# Mutating a minibinder against flavin reductase

The target is a bacterial flavin reductase: MGRFATGVTVVTSRHRGHDVALTVASMTSVSLDPLLLMVSLHDEARVLEGIEAGEPWGVSVLPASHRGLATWLGEPGRPLHNQLARVSHRRGEVVDVALIDDALAAFECRTFAVHPGGDHAVVLGEVVAVHASPTDAPALVHYRGALGELR

The starting minibinder is: SRHERQAVRQIERLIRNVIRRVRNRRERIRRGLERGDPEGEEDAANLPDFIAILLRRLAKQVAAVLAALAAA

All structures and outcomes here come from computation, and none has been measured.

## R21K/E39P/E42K

Binder R21 pairs with target D43 and E52, while binder E39 and E42 pair with target R46 and R16. What does R21K/E39P/E42K do?

Predicted binding is far weaker, and the start remains the incumbent, the best design so far. No reliable pose emerges, but K42 may repel target R16, and proline may distort the second helix.

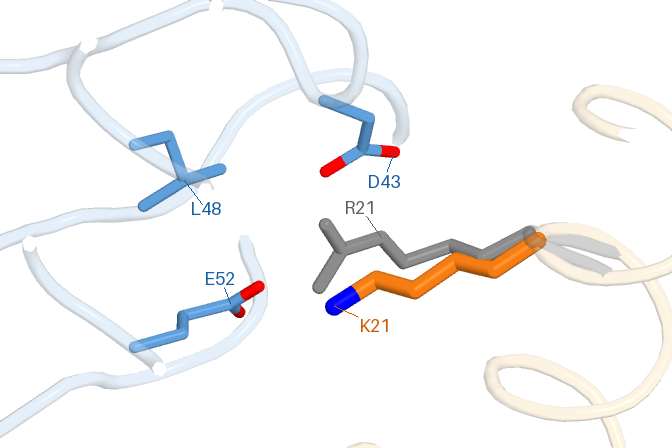
R21K is overlaid on the earlier pose near target D43, L48 and E52, with the old side chain gray, the new orange and target residues blue. The close-ups each come from a single predicted structure, whose polar contacts are dashed; the text counts only contacts that most of the models share.

## R25F/E39D/F50W

Binder R25 forms salt bridges with target E44 and E49, E39 with target R46, and F50 rests on target E49. How does R25F/E39D/F50W fare?

It brings a large predicted loss. Both new rings only graze the target, and D39 keeps target L80 but loses R46, probably because aspartate is too short.

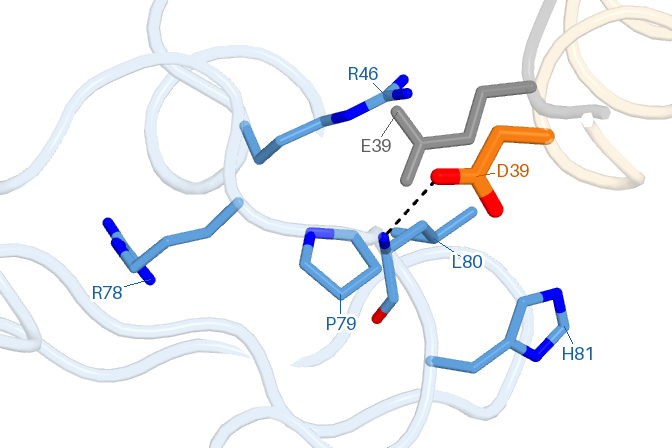
E39D appears with target R46, P79 and L80.

## Q6A/N46Y

Binder Q6 has no lasting target contact, and N46 lies against target R16. What follows from Q6A/N46Y?

This candidate is predicted to bind more tightly and becomes the incumbent. Y46 covers target H15 and R16, and binder R28 gains a salt bridge to target E49, though E42 loses its own to R16. The broader ring plausibly helps, but neither mutation is tested alone.

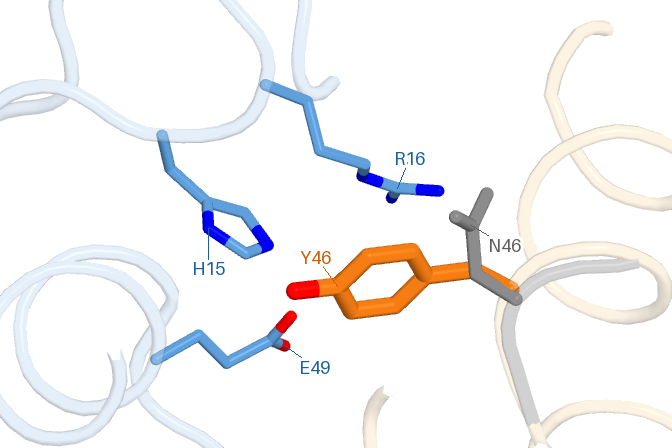
N46Y appears with target H15, R16 and E49.

## H3R/A52E/Q61H

Binder H3 and A52 lie off the interface, and Q61 brushes target V114 and P116. Does H3R/A52E/Q61H matter?

Predicted affinity is about the same, so the incumbent stays. H61 hydrogen-bonds to the backbone of target V114 and leans on P116, apparently with little net effect.

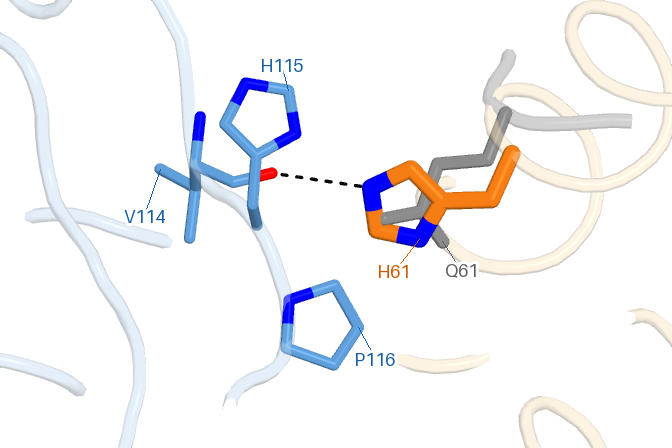
Q61H appears with target V114, H115 and P116.

## R25G/E42A/R57E

Binder R25 pairs with target E44 and E49, E42 hydrogen-bonds to target R16 and H81, and R57 lies on target E52 and V114. What about R25G/E42A/R57E?

The model finds it far less likely to bind and cannot place it reliably. Glycine and alanine remove charged side chains, glycine may loosen the helix, and E57 may repel target E52.

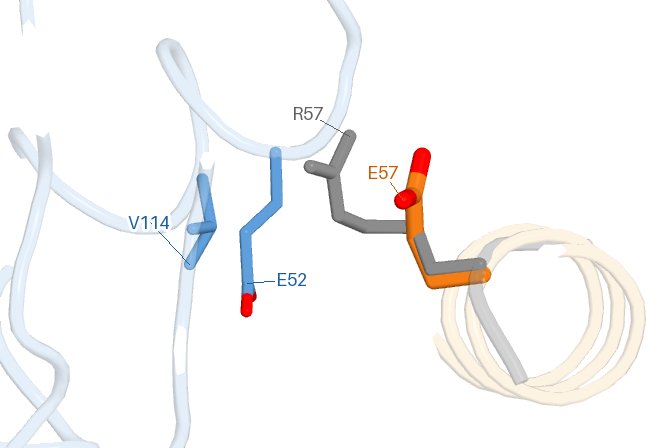
R57E is overlaid on the earlier pose near target E52 and V114.

## N17Y/R21Y/E39L

Binder N17 skims target P116 and G118, R21 pairs with target D43 and E52, and E39 with target R46. Where does N17Y/R21Y/E39L lead?

Predicted affinity is much lower. Y17 hydrogen-bonds to target E52 and meets P116 and A121, Y21 lies on target D43, L48 and E52, and L39 touches target L80. This packing seemingly cannot replace the lost salt bridges, including those to target E44.

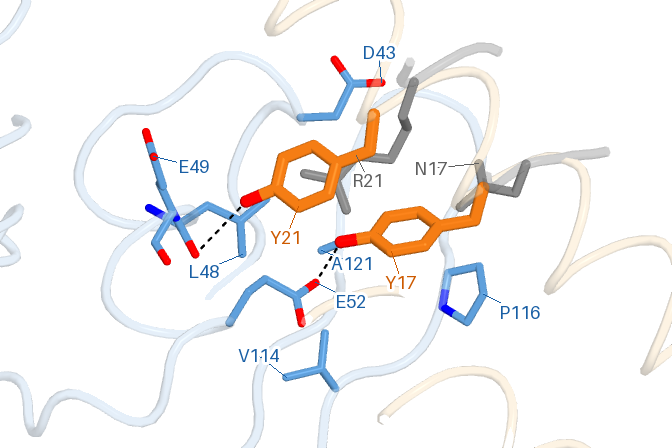
R21Y and N17Y appear with target D43, E52, P116 and A121.

## E39D/E42Q/L54D

Binder E39 engages target R46, P79 and L80, E42 engages target R16 and H81, and L54 grazes target E52. What comes of E39D/E42Q/L54D?

The predicted loss is large, with no dependable pose. D39 may again fall short of target R46, while D54 would bring negative charge near target E52.

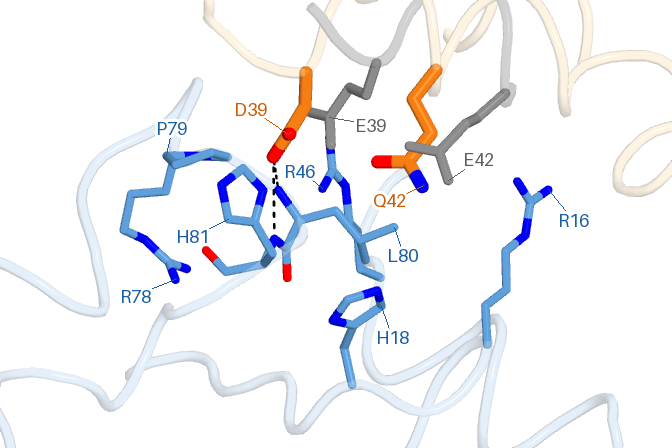
E39D and E42Q appear with target R16, R46, L80 and H81.

## R21D/E39I/L54N

Binder R21 and E39 hold their salt bridges to target D43, E52 and R46, with L54 just reaching E52. How does R21D/E39I/L54N compare?

It is predicted to bind far more weakly, and its placement is uncertain. D21 would face two target acids, and I39 cannot pair with an arginine.

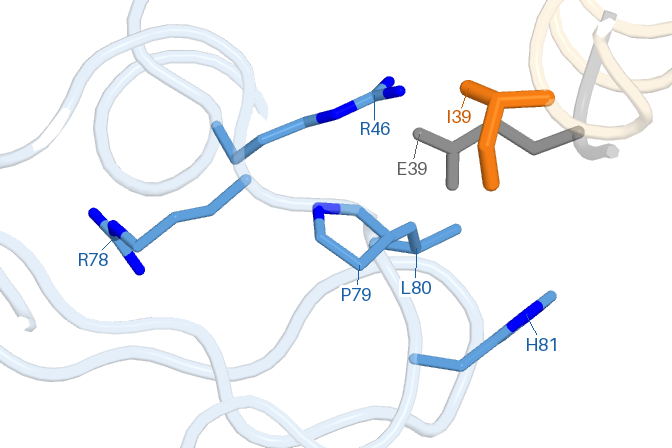
E39I is overlaid on the earlier pose near target R46 and L80.

## N24K/G32A/Q61H

Binder N24 brushes target E44, G32 has no steady partner, and Q61 skims target V114 and P116. What does N24K/G32A/Q61H bring?

Predicted binding is stronger, making this the incumbent. K24 lies against target D43 and E44, taking over R21's salt bridge to D43, and H61 again engages target V114 and P116. Since an earlier candidate with Q61H was level, lysine beside these acids is the likelier cause, though it is not isolated.

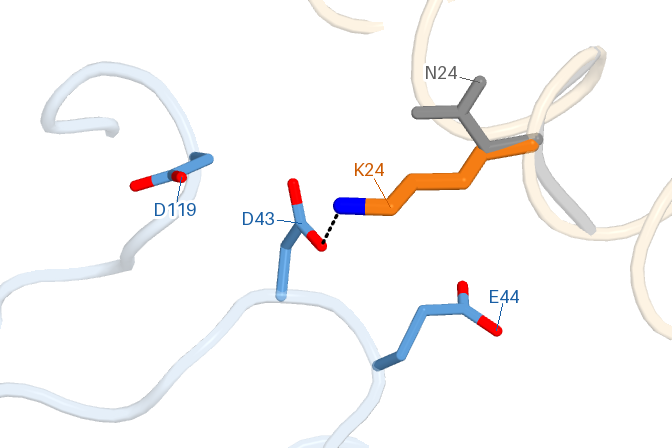
N24K appears with target D43, E44 and D119.

## H3R/R9E/A59V

Binder H3, R9 and A59 lack lasting target contacts. Will H3R/R9E/A59V register?

Predicted binding is essentially unchanged, and the incumbent holds. The new residues also stay off the target, which probably explains the tie.

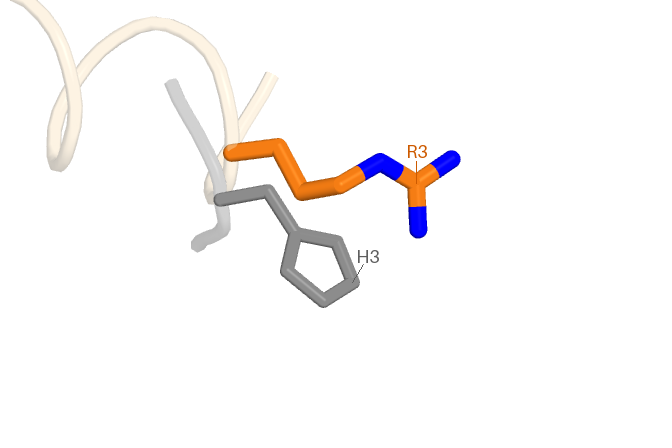
H3R appears with no target residue close enough to draw.

## R21M/E39G/E42D

Binder R21 engages target D43 and E52, E39 pairs with target R46, and E42 hydrogen-bonds to target H81. What happens with R21M/E39G/E42D?

Modelled affinity is far lower, and no pose is trustworthy. Methionine and glycine cannot form the salt bridges, and the shorter D42 may miss target H81.

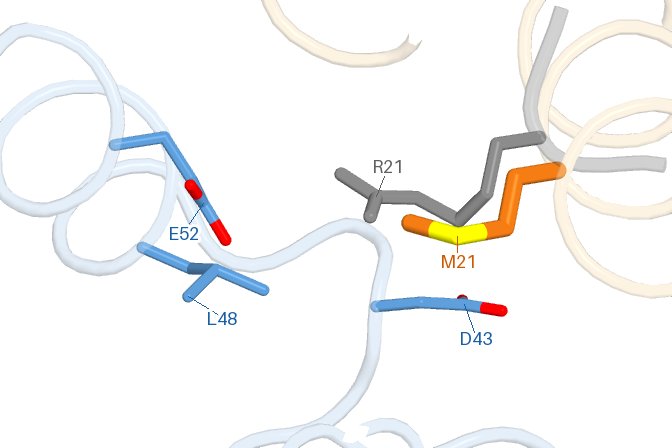
R21M appears with target D43, L48 and E52.

## R21Q/K24Q/L54R

Binder R21 pairs with target E52, which L54 grazes, and K24 pairs with target D43. How does R21Q/K24Q/L54R turn out?

It gives a large predicted loss. R54 forms a salt bridge with target E52, Q21 hydrogen-bonds to target D43, and Q24 touches target E44, but binder R25 and R28 lose bonds to E44. A charge on the second helix apparently cannot replace those removed from the first.

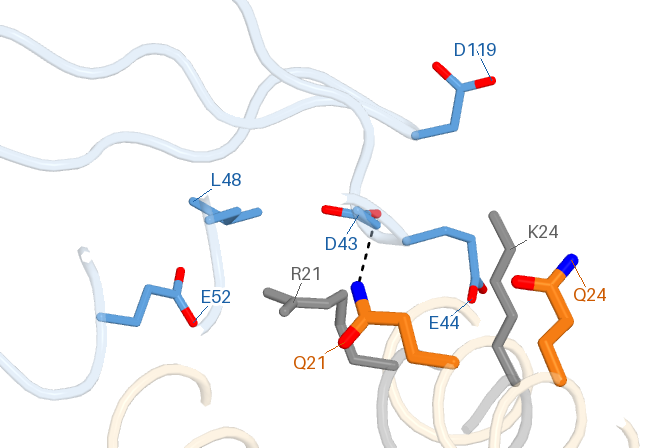
R21Q and K24Q appear with target D43, E44 and E52.

## P48T/A59V/A67R

Binder P48, A59 and A67 have no steady partners on the target. What should we expect of P48T/A59V/A67R?

Predicted affinity is higher, and this candidate becomes the incumbent. The new residues stay off the target, so their contacts cannot explain it. Binder E42 regains its salt bridge to target R16 and meets L80, while Y46 leaves target H15. Removing proline may steady the second helix, but that is an inference.

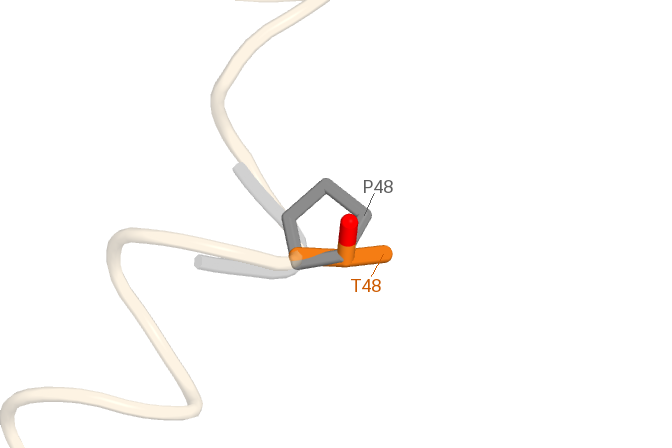
P48T appears with no target residue close enough to draw.

## D43E/Y46D

The binder's own D43 pairs with target R16 and R46, and Y46 rests on that R16. What is the effect of D43E/Y46D?

Predicted binding is much weaker. D46 pairs with target R16, but E43 keeps only target R46, and binder E39 loses its bridge there. The arrangement of acids seems to matter more than their number.

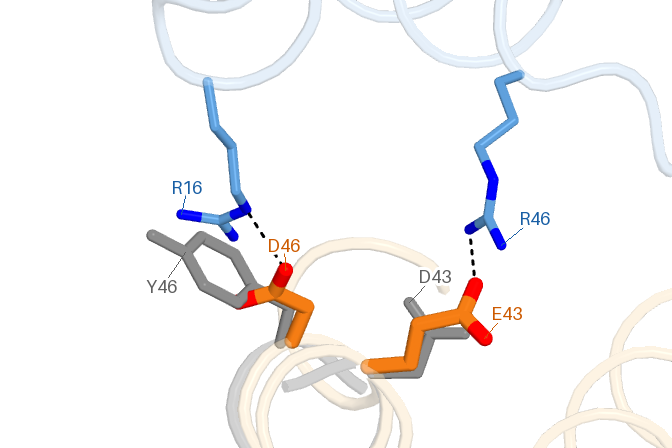
D43E and Y46D appear with target R16 and R46.

## R25Y/E42N/F50M

Binder R25 pairs with target E44 and E49 while near R16 and R46, E42 engages target R16, L80 and H81, and F50 covers target E49. How does R25Y/E42N/F50M do?

By the model it is much less likely to bind, with no settled pose. Losing salt bridges probably outweighs any relief of repulsion between arginines.

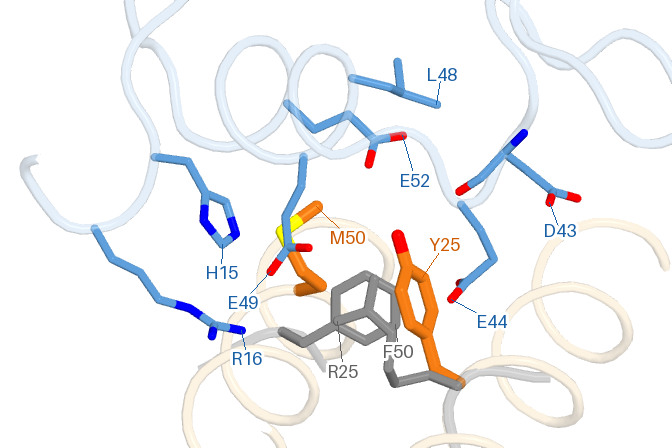
R25Y and F50M are overlaid on the earlier pose near target R16, E44 and E49.

## R20W/R28Q/L54Y

Binder R20 bonds to target D43 and G118, R28 to target E44, and L54 skims target E52. What does R20W/R28Q/L54Y yield?

Computed affinity is far lower, and the complex is ill defined. The target acids would lose partners, and the bulky rings may fit poorly.

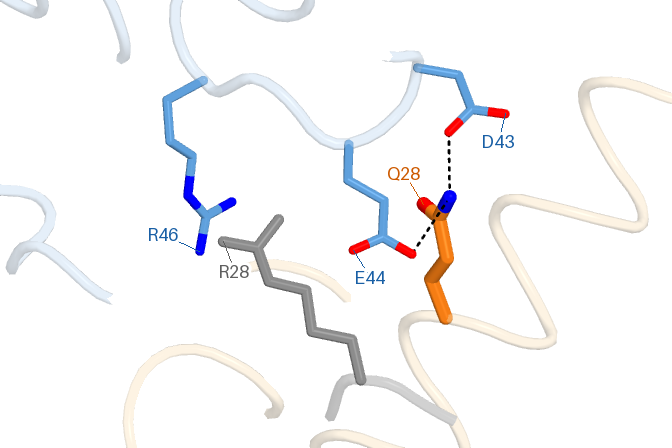
R28Q appears with target D43, E44 and R46.

## R21Y/E42K

Binder R21 pairs with target E52, and E42 with target R16. Where does R21Y/E42K land?

It is predicted to bind much more weakly and lacks a credible pose. Both pairings would go, and K42 would likely face a positive charge.

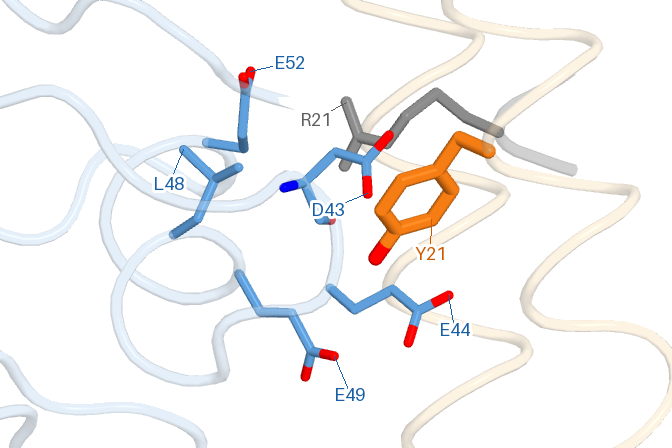
R21Y appears with target D43, L48 and E52.

## D43E/R57N

Binder D43 bridges target R16 and R46, and R57 lies along target E52 and V114. What results from D43E/R57N?

The predicted loss is large, and the binder shifts. E43 only brushes target R16, R46 and L80, and N57 scarcely reaches target E52. Both candidates with D43E lose the bridge spanning the arginines, suggesting that aspartate's length suits this spot, though each carries another mutation.

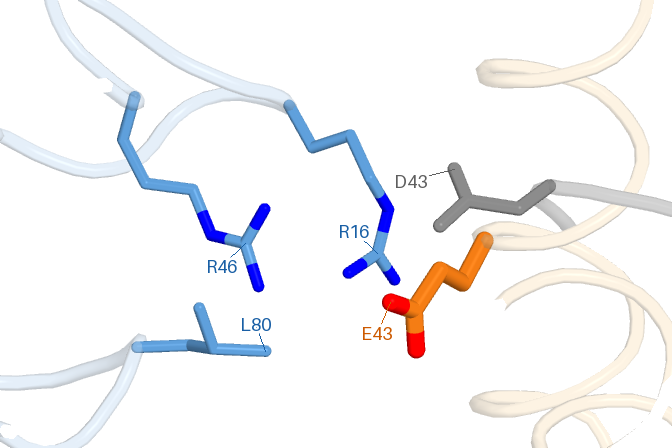
D43E appears near target R16, R46 and L80, with the old binder overlaid on the new pose.

## What the target wants

The best design carries Q6A/N24K/G32A/N46Y/P48T/A59V/Q61H/A67R. It is predicted to bind far more tightly than the start, with a confidently modelled interface.

Its sequence is: SRHERAAVRQIERLIRNVIRRVRKRRERIRRALERGDPEGEEDAAYLTDFIAILLRRLVKHVAAVLRALAAA

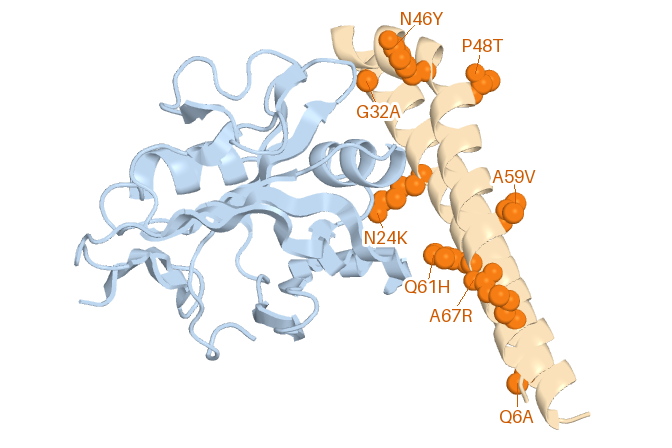
The final complex shows the target in pale blue, the binder in pale orange and the mutated side chains as orange spheres.

The predictions favor two oppositely charged patches. On the binder's first helix, long positive side chains at R20, R21, K24, R25 and R28 meet target D43, E44, E49 and E52. On the second, binder E39, D43 and E42 meet target R16 and R46, apparently needing the right length as well as charge.

Around these, the favored design packs binder Y46 against target R16, F50, I53 and R57 along the target helix bearing E49 and E52, and L14 and H61 against target P116. It also has no proline at binder position 48.

The predictions argue against neutralizing or reversing either patch, trading its salt bridges for hydrophobic bulk, or interchanging its aspartate and glutamates. Because every candidate combines mutations, that advice is firmer for the patches than for any single position.